# Designing an antibody Fv against a cupin type-2 domain-containing protein from Sorangium cellulosum

Target sequence: MTAVALGGCADAPGSAGTHAGEEGHEGGGQARVTTLLTEPLGAAPGLEARVLTVELPPGSSSPAHRHPGQIFAYVLEGTVLTGLDGQPPVRYTQGQTWSEAPGQLHSVSRNESATAPAKLLVFFVTEPGKPVVEPAP

Starting Fv, numbered sequentially along each chain: VH: QVQLVQSGAEVKKPGASVKVSCKASGYTFTDYNMQWVRQAPGQGLEWMGEIFPINGNTEYTENFKDRVTMTRDTSTSTVYMELSSLRSEDTAVYYCARDNEKLSGAGTLDVWGQGTLVTVSS VL: DIQMTQSPSSLSASVGDRVTITCGASENIRNYLNWYQQKPGKAPKLLIYGADNLADGVPSRFSGSGSGTDFTLTISSLQPEDFATYYCQNIRTYPATFGQGTKVEIK

Backbone model:
């Protein structure tokens, strides 16, 4: 993988690709993204919120990427190693959280378990139609 | 019993490469990650990086990422660490160690190989 | 990188003494800290994991404590086989850095 992503990578099926209830990724090492909810933000016209789950297979890594909107992440299960910008990557386990500002580089995204998947609950706030991830240059 | 057995000592010249093997036995090889740590003579421990035997993914420290390659062979339950462009300061004992994530999450090294002395000299 | 600073760098003690070694992290690492024992010419051996959990086969005279940035390894009654170098390790972030070591010598 990594190689198969046309830079658009994991889970970025474009504006219509994310939808509640299903994910479309294949290949043993790829993250799987499932959109659970997409709603306009009444308190912030012009923005929408998406609630996603992201499942990382054992020992998987995602390519470096950016998000065009604000990300809030919560670890549902397992352990992930998350590196943002030039910061040392940090291990997050169940119940722990982090956030990513719009356009911030997500340089390291890895499931450190040899045998168990990791699963995140993700809150994504962005302009309607934006992809969940954009390739890093 | 769980055991990591490393290849024997090596003497190299500056600019050469060295490849150290680490053969695992007594457990399911792909169930545990493997890390490499080195120790220069009279010095402390320096973490080098890790490999996931199940898929071959690796992570290296910045100091080594341009010179180190870790690989594995699941059919022989063996990991390899190759360090290129050797310098005299690479003289050290190189250890492989098993990462037992069940103890406190990833990063806990519960079983170590015996170490491989690599000497780099003109 | 997170720096791990051990104190003291070395100490001399007699059999039966209580020995205390500290490890400070440059950033909060919660309880993601391990301790290892290394005897001359041997590989390190896991002693304490997750700050305060005794590894299998390790005598109960060893204990660990602390969280955040300040950690302690204690040997309640030093035995002849405990003369070794002790290392702490950060496992919250990468690289998983070690302290510089504390050598415990016989007085």
């Amino acid at each position: 993988m990594t190689a198969v992503a046309l830079g658009g990578c994991a889970d970025a099926p474009g504006s219509a690709g994310t939808h509640a209830g299903e994910e479309g990724h294949e290949g043993g090492g790829q993250a799987r993204v499932t959109t659970l909810l997409t709603e306009p933000l009444g308190a912030a016209p012009g923005l929408e919120a998406r609630v996603l789950t992201v499942e990382l297979p054992p020992g998987s890594s995602s390519p470096a990427h950016r998000h065009p909107g604000q990300i809030f992440a919560y670890v549902l299960e397992g352990t992930v190693l998350t590196g943002l910008d030039g910061q040392p990557p940090v291990r997050y386990t169940q119940g722990q959280t982090w956030s990513e500002a719009p356009g911030q580089l997500h340089s390291v995204s890895r499931n450190e378990s040899a045998t168990a998947p990791a699963k995140l609950l993700v809150f994504f706030v962005t302009e309607p139609g934006k992809p969940v991830v954009e390739p890093a240059p | 019993q769980v055991q990591l057995v490393q290849s024997g000592a090596e003497v190299k010249k500056p600019g050469a490469s060295v490849k150290v093997s680490c053969k695992a036995s007594g457990y399911t090889f792909t169930d545990y990650n493997m890390q490499w740590v080195r120790q220069a003579p009279g010095q402390g421990l320096e973490w080098m990086g890790e490999i996931f035997p199940i898929n071959g993914n690796t992570e290296y420290t910045e100091n080594f990422k341009d010179r180190v390659t870790m690989t594995r062979d699941t059919s022989t339950s063996t990991v390899y660490m190759e360090l290129s462009s050797l310098r005299s300061e690479d003289t050290a004992v190189y250890y492989c160690a098993r990462d037992n994530e069940k103890l406190s999450g990833a990063g806990t090294l519960d079983v170590w190989g015996q170490g491989t002395l690599v000497t780099v000299s003109s | 990188d997170i720096q791990m600073t051990q104190s003291p760098s070395s100490l001399s003690a007699s059999v039966g003494d209580r020995v205390t070694i500290t490890c400070g992290a440059s950033e909060n690492i919660r309880n993601y800290l391990n301790w290892y024992q290394q005897k001359p010419g041997k590989a390190p051996k896991l002693l304490i994991y997750g700050a305060d959990n005794l590894a299998d086969g390790v005598p109960s005279r060893f204990s660990g404590s602390g969280s955040g940035t300040d950690f302690t390894l204690t040997i309640s009654s030093l035995q002849p086989e405990d003369f070794a170098t002790y290392y702490c390790q950060n496992i919250r972030t990468y690289p998983a850095t070690f302290g510089q070591g504390t050598k415990v010598e016989i007085k």

All structures and binding outcomes here are computational estimates, and none has been measured.

## Step 1: Heavy N57A

Heavy Asn57, in CDR-H2, hydrogen-bonds to the backbone of Gly59 in a target loop. What happens when N57A trims it to a methyl group?

Prediction: The mutant is far inferior by the score, and the starting design stays. No reliable pose emerges. Alanine cannot form a side-chain hydrogen bond, which may contribute.

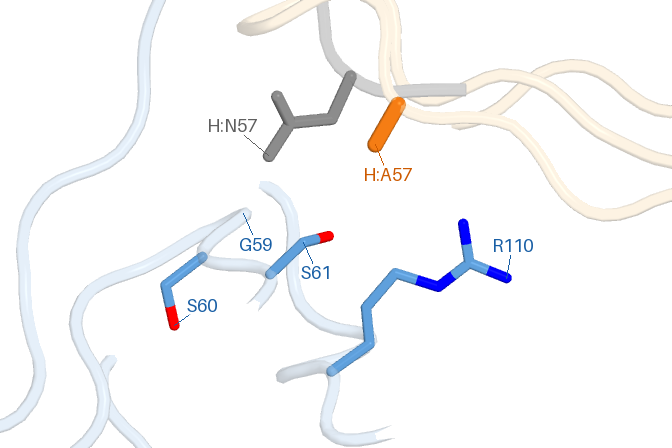
Heavy N57A near target Gly59, Ser61 and Arg110, with the old side chain gray, the new one orange and target residues blue. The close-ups each come from a single predicted structure, whose polar contacts are dashed; some don't hold up in repeat predictions, and the text doesn't count them.

## Step 2: Heavy N57Y

Can tyrosine, with its ring and hydroxyl, take over from heavy Asn57 at the backbone of target Gly59?

Prediction: N57Y is strongly disfavored by the calculation and is dropped. Again the binding pose is uncertain. With both smaller and larger replacements faring badly, the site may need asparagine's compact, polar shape.

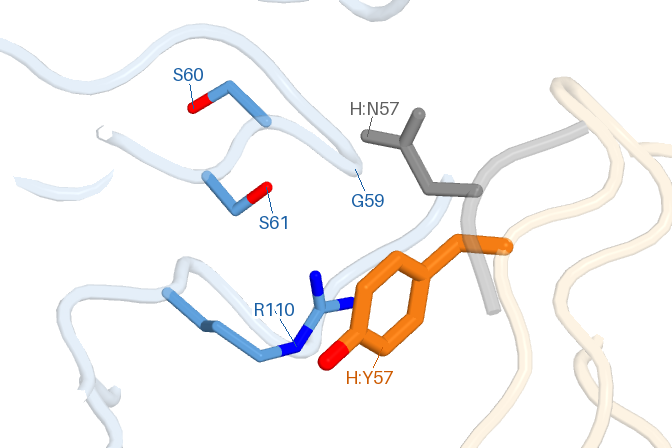
Heavy N57Y beside target Gly59, Ser61 and Arg110.

## Step 3: Light T93H

Light Thr93, in CDR-L3, rests against Val90 on a target strand. How does T93H affect the fit?

Prediction: The score is essentially unchanged, so threonine stays. Histidine also packs against target Val90, suggesting some tolerance here. Elsewhere, contacts shuffle: heavy Asn55, for example, moves its hydrogen bond from the backbone of target Gly59 to that of Pro58.

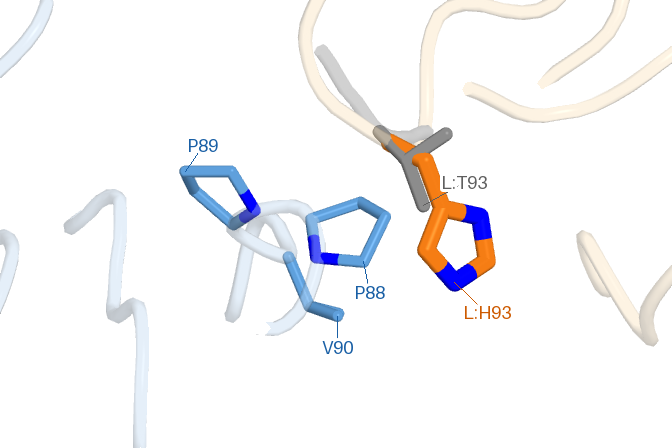
Light T93H with target Pro88, Pro89 and Val90.

## Step 4: Heavy D31N

Heavy Asp31, in CDR-H1, lies against Thr115 in a target loop. D31N keeps the shape but removes the charge. Does that matter?

Prediction: The designs come out about level, and the mutation is not kept. Asparagine makes the same contact, which apparently does not need a negative charge.

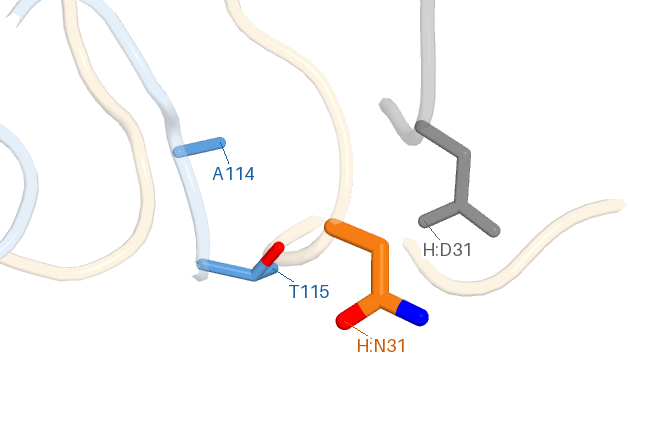
Heavy D31N next to target Ala114 and Thr115.

## Step 5: Heavy G107K

Heavy Gly107, in CDR-H3, only grazes target Arg91. What does the long, positive side chain of G107K do?

Prediction: The modelled interface deteriorates sharply, so glycine stays. The mutant cannot be placed with confidence. Lysine might repel target Arg91, crowd the site or disturb a loop shape that depends on glycine.

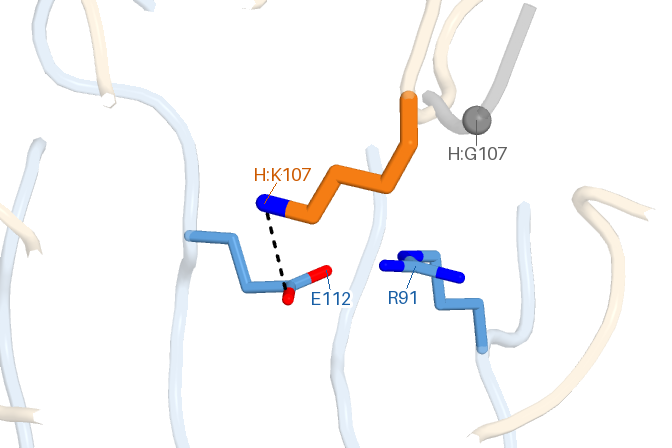
Heavy G107K near target Arg91 and Glu112.

## Step 6: Heavy D31S and N33G

In CDR-H1, heavy Asp31 touches target Thr115, while heavy Asn33 hydrogen-bonds to the backbone of target Glu112. How does the Fv respond when D31S and N33G shrink both?

Prediction: The pair brings a large predicted loss and is discarded. No dependable pose is found. Removing the Asn33 side chain is a plausible cause, but the two effects cannot be separated.

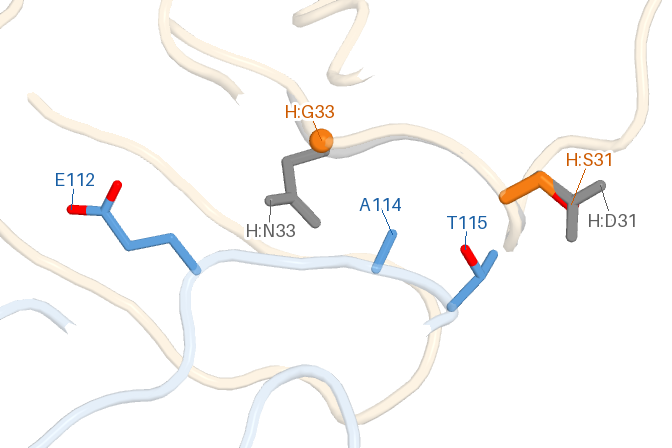
Heavy D31S and N33G, laid onto the earlier design's pose, with target Glu112, Ala114 and Thr115.

## Step 7: Heavy F52M

The ring of heavy Phe52, in CDR-H2, packs against target Gly59, Arg110 and Glu112. How does the slimmer side chain of F52M compare?

Prediction: The mutant is predicted to bind better and becomes the best design so far. Methionine retains only the Glu112 contact, but heavy Ile54 now meets target Ala114, and light Tyr32 packs against target Thr93 and Gln96. A flexible side chain may let the surrounding loops settle more closely.

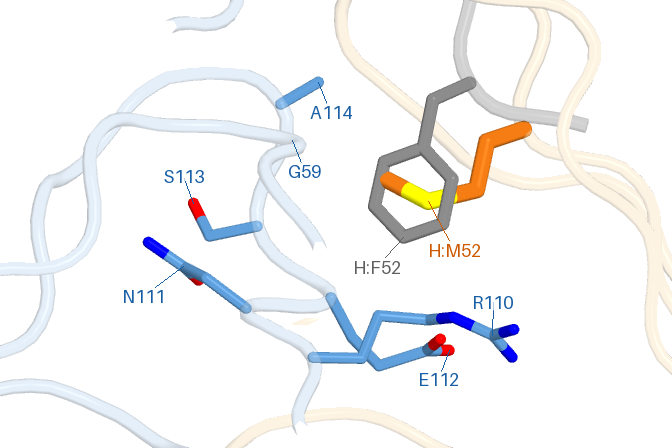
Heavy F52M among target Gly59, Arg110, Glu112 and Ala114.

## Step 8: Light Y32V

Light Tyr32, in CDR-L1, packs against and hydrogen-bonds to target Thr93 and Gln96. What follows from Y32V?

Prediction: This is a predicted loss, and tyrosine stays. Valine makes no lasting contact with the target. A short, branched hydrophobic group may be a poor match for this polar patch, though the result does not show that tyrosine's contacts are essential.

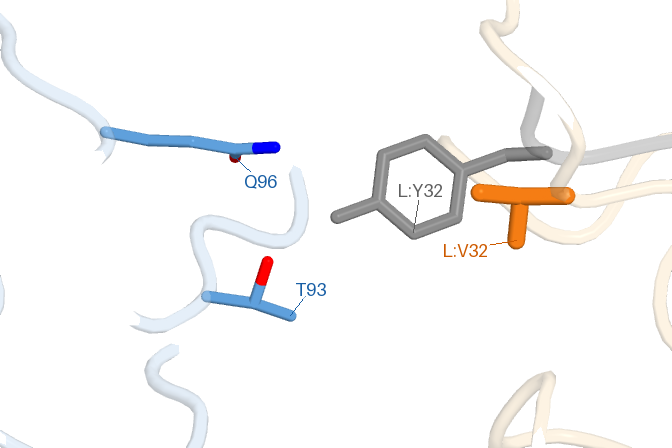
Light Y32V opposite target Thr93 and Gln96.

## Step 9: Heavy N57T and light R92F

Heavy Asn57 now only brushes target Gly59 and Ser61. Light Arg92, in CDR-L3, packs against target Val90 and pairs backbone to backbone with target Arg91. What do N57T and R92F do together?

Prediction: They are heavily disfavored, and neither is kept. The model yields no trustworthy pose. Earlier replacements of heavy Asn57 also fared badly, but either mutation could be responsible here.

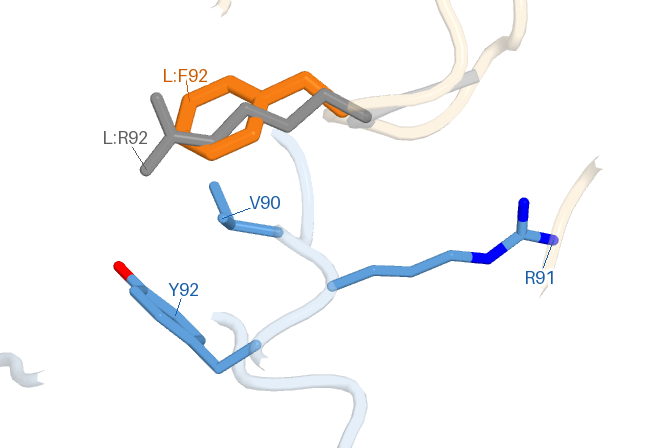
Light R92F with target Val90, Arg91 and Tyr92.

## Step 10: Heavy A106G

Heavy Ala106, in CDR-H3, presses against target Arg91. What is the effect of removing its methyl group with A106G?

Prediction: The modelled interface improves, and A106G joins F52M in the best design so far. Glycine scarcely meets target Arg91, while light Arg92 gains a hydrogen bond to that residue's backbone and light Tyr94 shifts its packing from target Arg91 to Pro89. The extra room may help CDR-L3 seat itself.

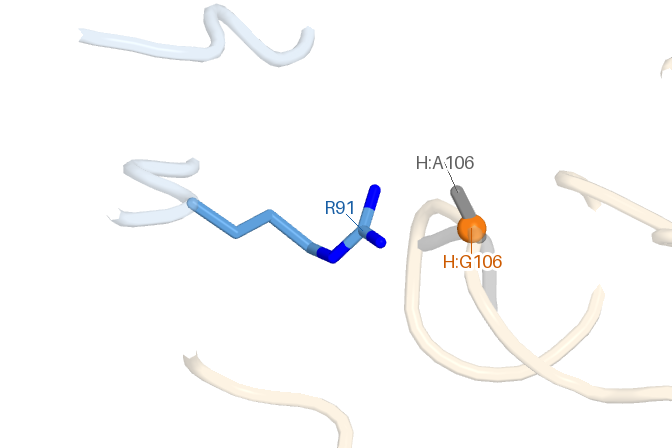
Heavy A106G beside target Arg91.

## Step 11: Light I91R

Light Ile91, in CDR-L3, hydrogen-bonds through its backbone to target Arg91. How does I91R fare?

Prediction: It is predicted to bind worse, so isoleucine stays. The backbone bond survives, but two positive charges now sit close together. Heavy Glu101 gains a salt bridge to target Arg91, yet loses its bonds to target Ser113 and Thr115 and approaches the like-charged Glu112. Repulsion and this rearrangement probably outweigh the new bridge.

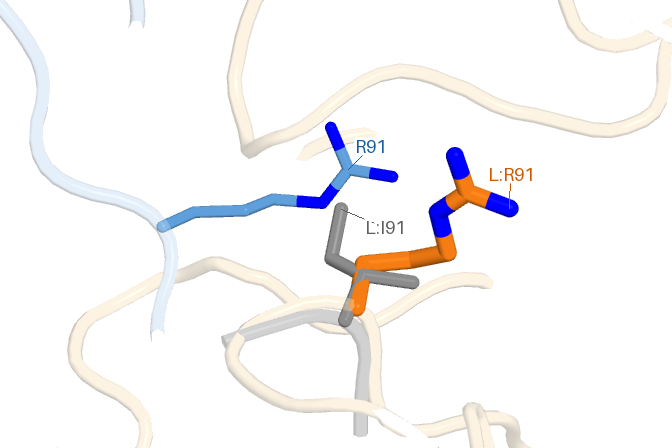
Light I91R alongside target Arg91.

## Step 12: Light Y94L

Light Tyr94, in CDR-L3, packs against target Leu81, Pro89 and Glu112, hydrogen-bonds to target Arg91 and Glu112, and pairs with the Pro89 backbone. What happens with the smaller, nonpolar side chain of Y94L?

Prediction: The mutant is superior by the score and is carried forward. Leucine keeps just the Leu81 packing and the backbone pairing. Meanwhile, heavy Met52 reaches target Gly59 and Ala114, and heavy Asn57 regains its bond to Gly59. Leucine likely suits the hydrophobic contact while letting CDR-H2 close in.

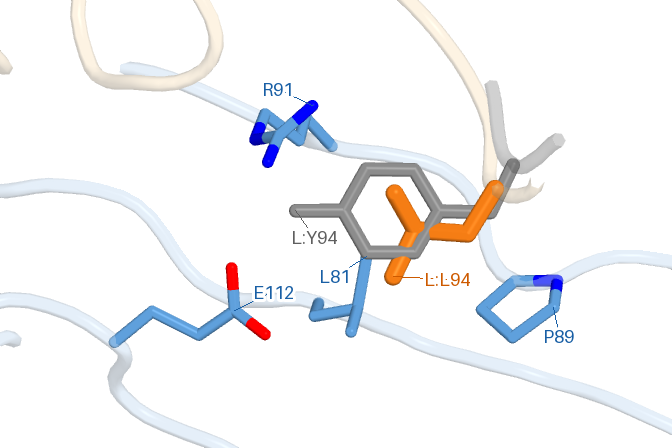
Light Y94L with target Leu81, Pro89, Arg91 and Glu112.

## Step 13: Light R30Y and R92F

Light Arg30, in CDR-L1, leans on target Gln96. Light Arg92 packs against target Val90 and hydrogen-bonds to Gln96 and the Arg91 backbone. Can the aromatic rings of R30Y and R92F stand in for these arginines?

Prediction: The pair is predicted to bind far worse and is set aside. Tyr30 hardly reaches Gln96. Phe92 keeps the Val90 contact and backbone pairing but loses the other hydrogen bonds, and the CDR-H2 contacts gained in step 12 disappear. Weaker engagement of Gln96 may matter, although neither mutation is tested alone.

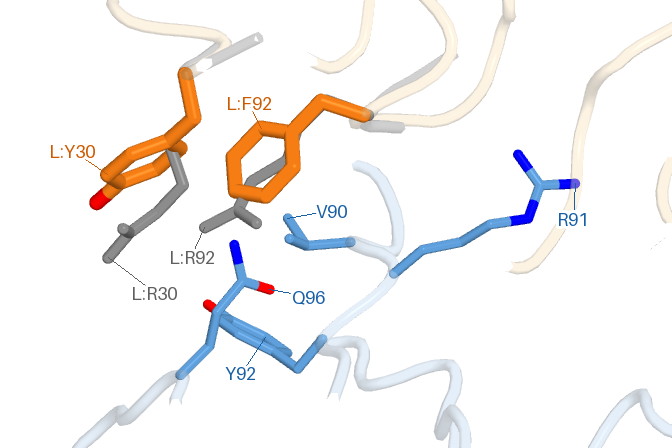
Light R30Y and R92F near target Val90, Arg91 and Gln96.

## Step 14: Heavy G106W

Heavy Gly106 makes only glancing contact with target Arg91. What happens when G106W puts a large ring there?

Prediction: The result is far inferior by the score, and glycine stays. Tryptophan packs against and hydrogen-bonds to target Arg91 and Glu112. However, heavy Gly105 loses its bond to target Thr79, and heavy Met52 and Ile54 leave target Ala114. Together with step 10, this suggests that bulk here displaces more useful contacts.

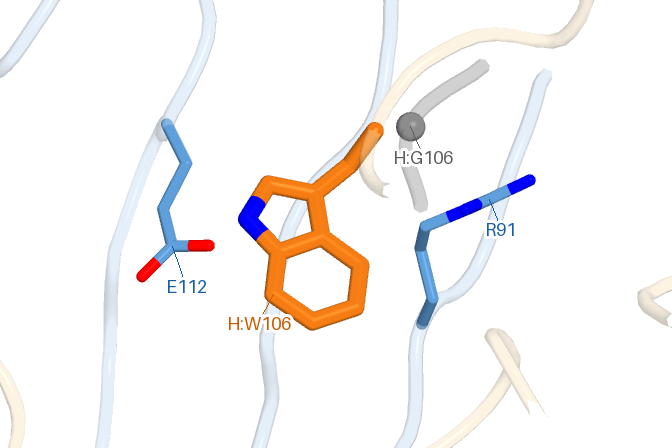
Heavy G106W with target Arg91 and Glu112.

## Step 15: Light Y32D and A96S

Light Tyr32 still packs against and hydrogen-bonds to target Thr93 and Gln96, whereas light Ala96, in CDR-L3, has no consistent target contact. What do Y32D and A96S do in combination?

Prediction: The pair is favored by the calculation and is kept. Neither new residue touches the target consistently, so the contacts do not explain the gain, and neither mutation can be credited alone. Tyrosine's contacts are evidently dispensable in this setting.

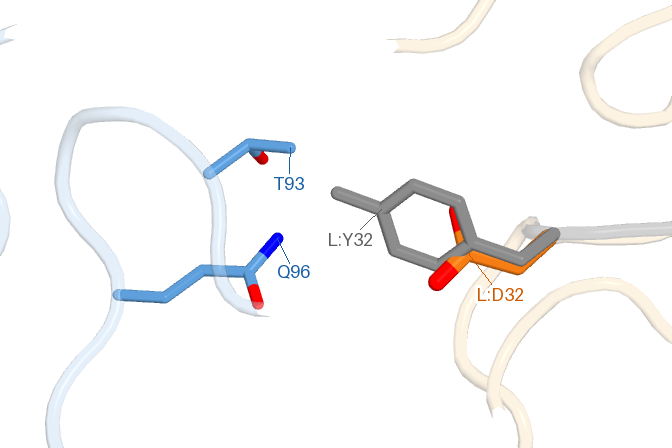
Light Y32D opposite target Thr93 and Gln96.

## The best design

The overall best carries heavy F52M and A106G with light Y32D, Y94L and A96S. It is predicted to bind far better than the starting Fv, and its interface is modelled with confidence.

Final sequence: VH: QVQLVQSGAEVKKPGASVKVSCKASGYTFTDYNMQWVRQAPGQGLEWMGEIMPINGNTEYTENFKDRVTMTRDTSTSTVYMELSSLRSEDTAVYYCARDNEKLSGGGTLDVWGQGTLVTVSS VL: DIQMTQSPSSLSASVGDRVTITCGASENIRNDLNWYQQKPGKAPKLLIYGADNLADGVPSRFSGSGSGTDFTLTISSLQPEDFATYYCQNIRTLPSTFGQGTKVEIK

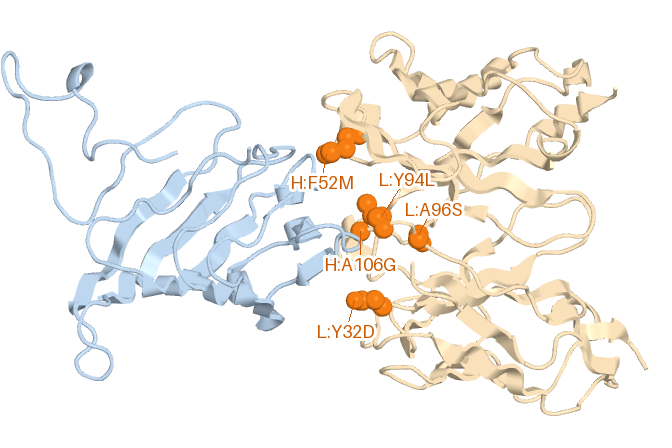
The final complex, with the target pale blue, the binder pale orange and side chains that differ from the start as orange spheres.

## What this target wants from a binder

The predictions favor a CDR-L3 that lies along target Pro89 to Arg91, held by backbone hydrogen bonds from light Ile91, Arg92 and Leu94. Leucine at light 94 suits target Leu81, and arginines at light 30 and 92 engage target Gln96.

On the heavy chain, they favor flexible, hydrophobic Met52 between target Gly59 and Glu112, with Ile54 against Ala114. Polar side chains hold the target's loops: heavy Asn33 bonds to the Glu112 backbone, Asn55 to the Gly59 backbone and Glu101 to Ser113. Heavy Glu50 and Glu59 form salt bridges with target Arg91 and Arg110, respectively. In CDR-H3, Gly105 bonds to target Thr79, and glycine is the preferred residue among those tried at 106 and 107.

The calculations argue against bulk at heavy 106, added positive charge near target Arg91 and valine at light 32. They also favor keeping heavy Asn57, even though its contact comes and goes. Changes to heavy Asn33 or light Arg30 and Arg92 call for caution, though these are tested only in pairs. Above all, the predictions reward side chains that let neighboring loops fit, even when they make fewer contacts themselves.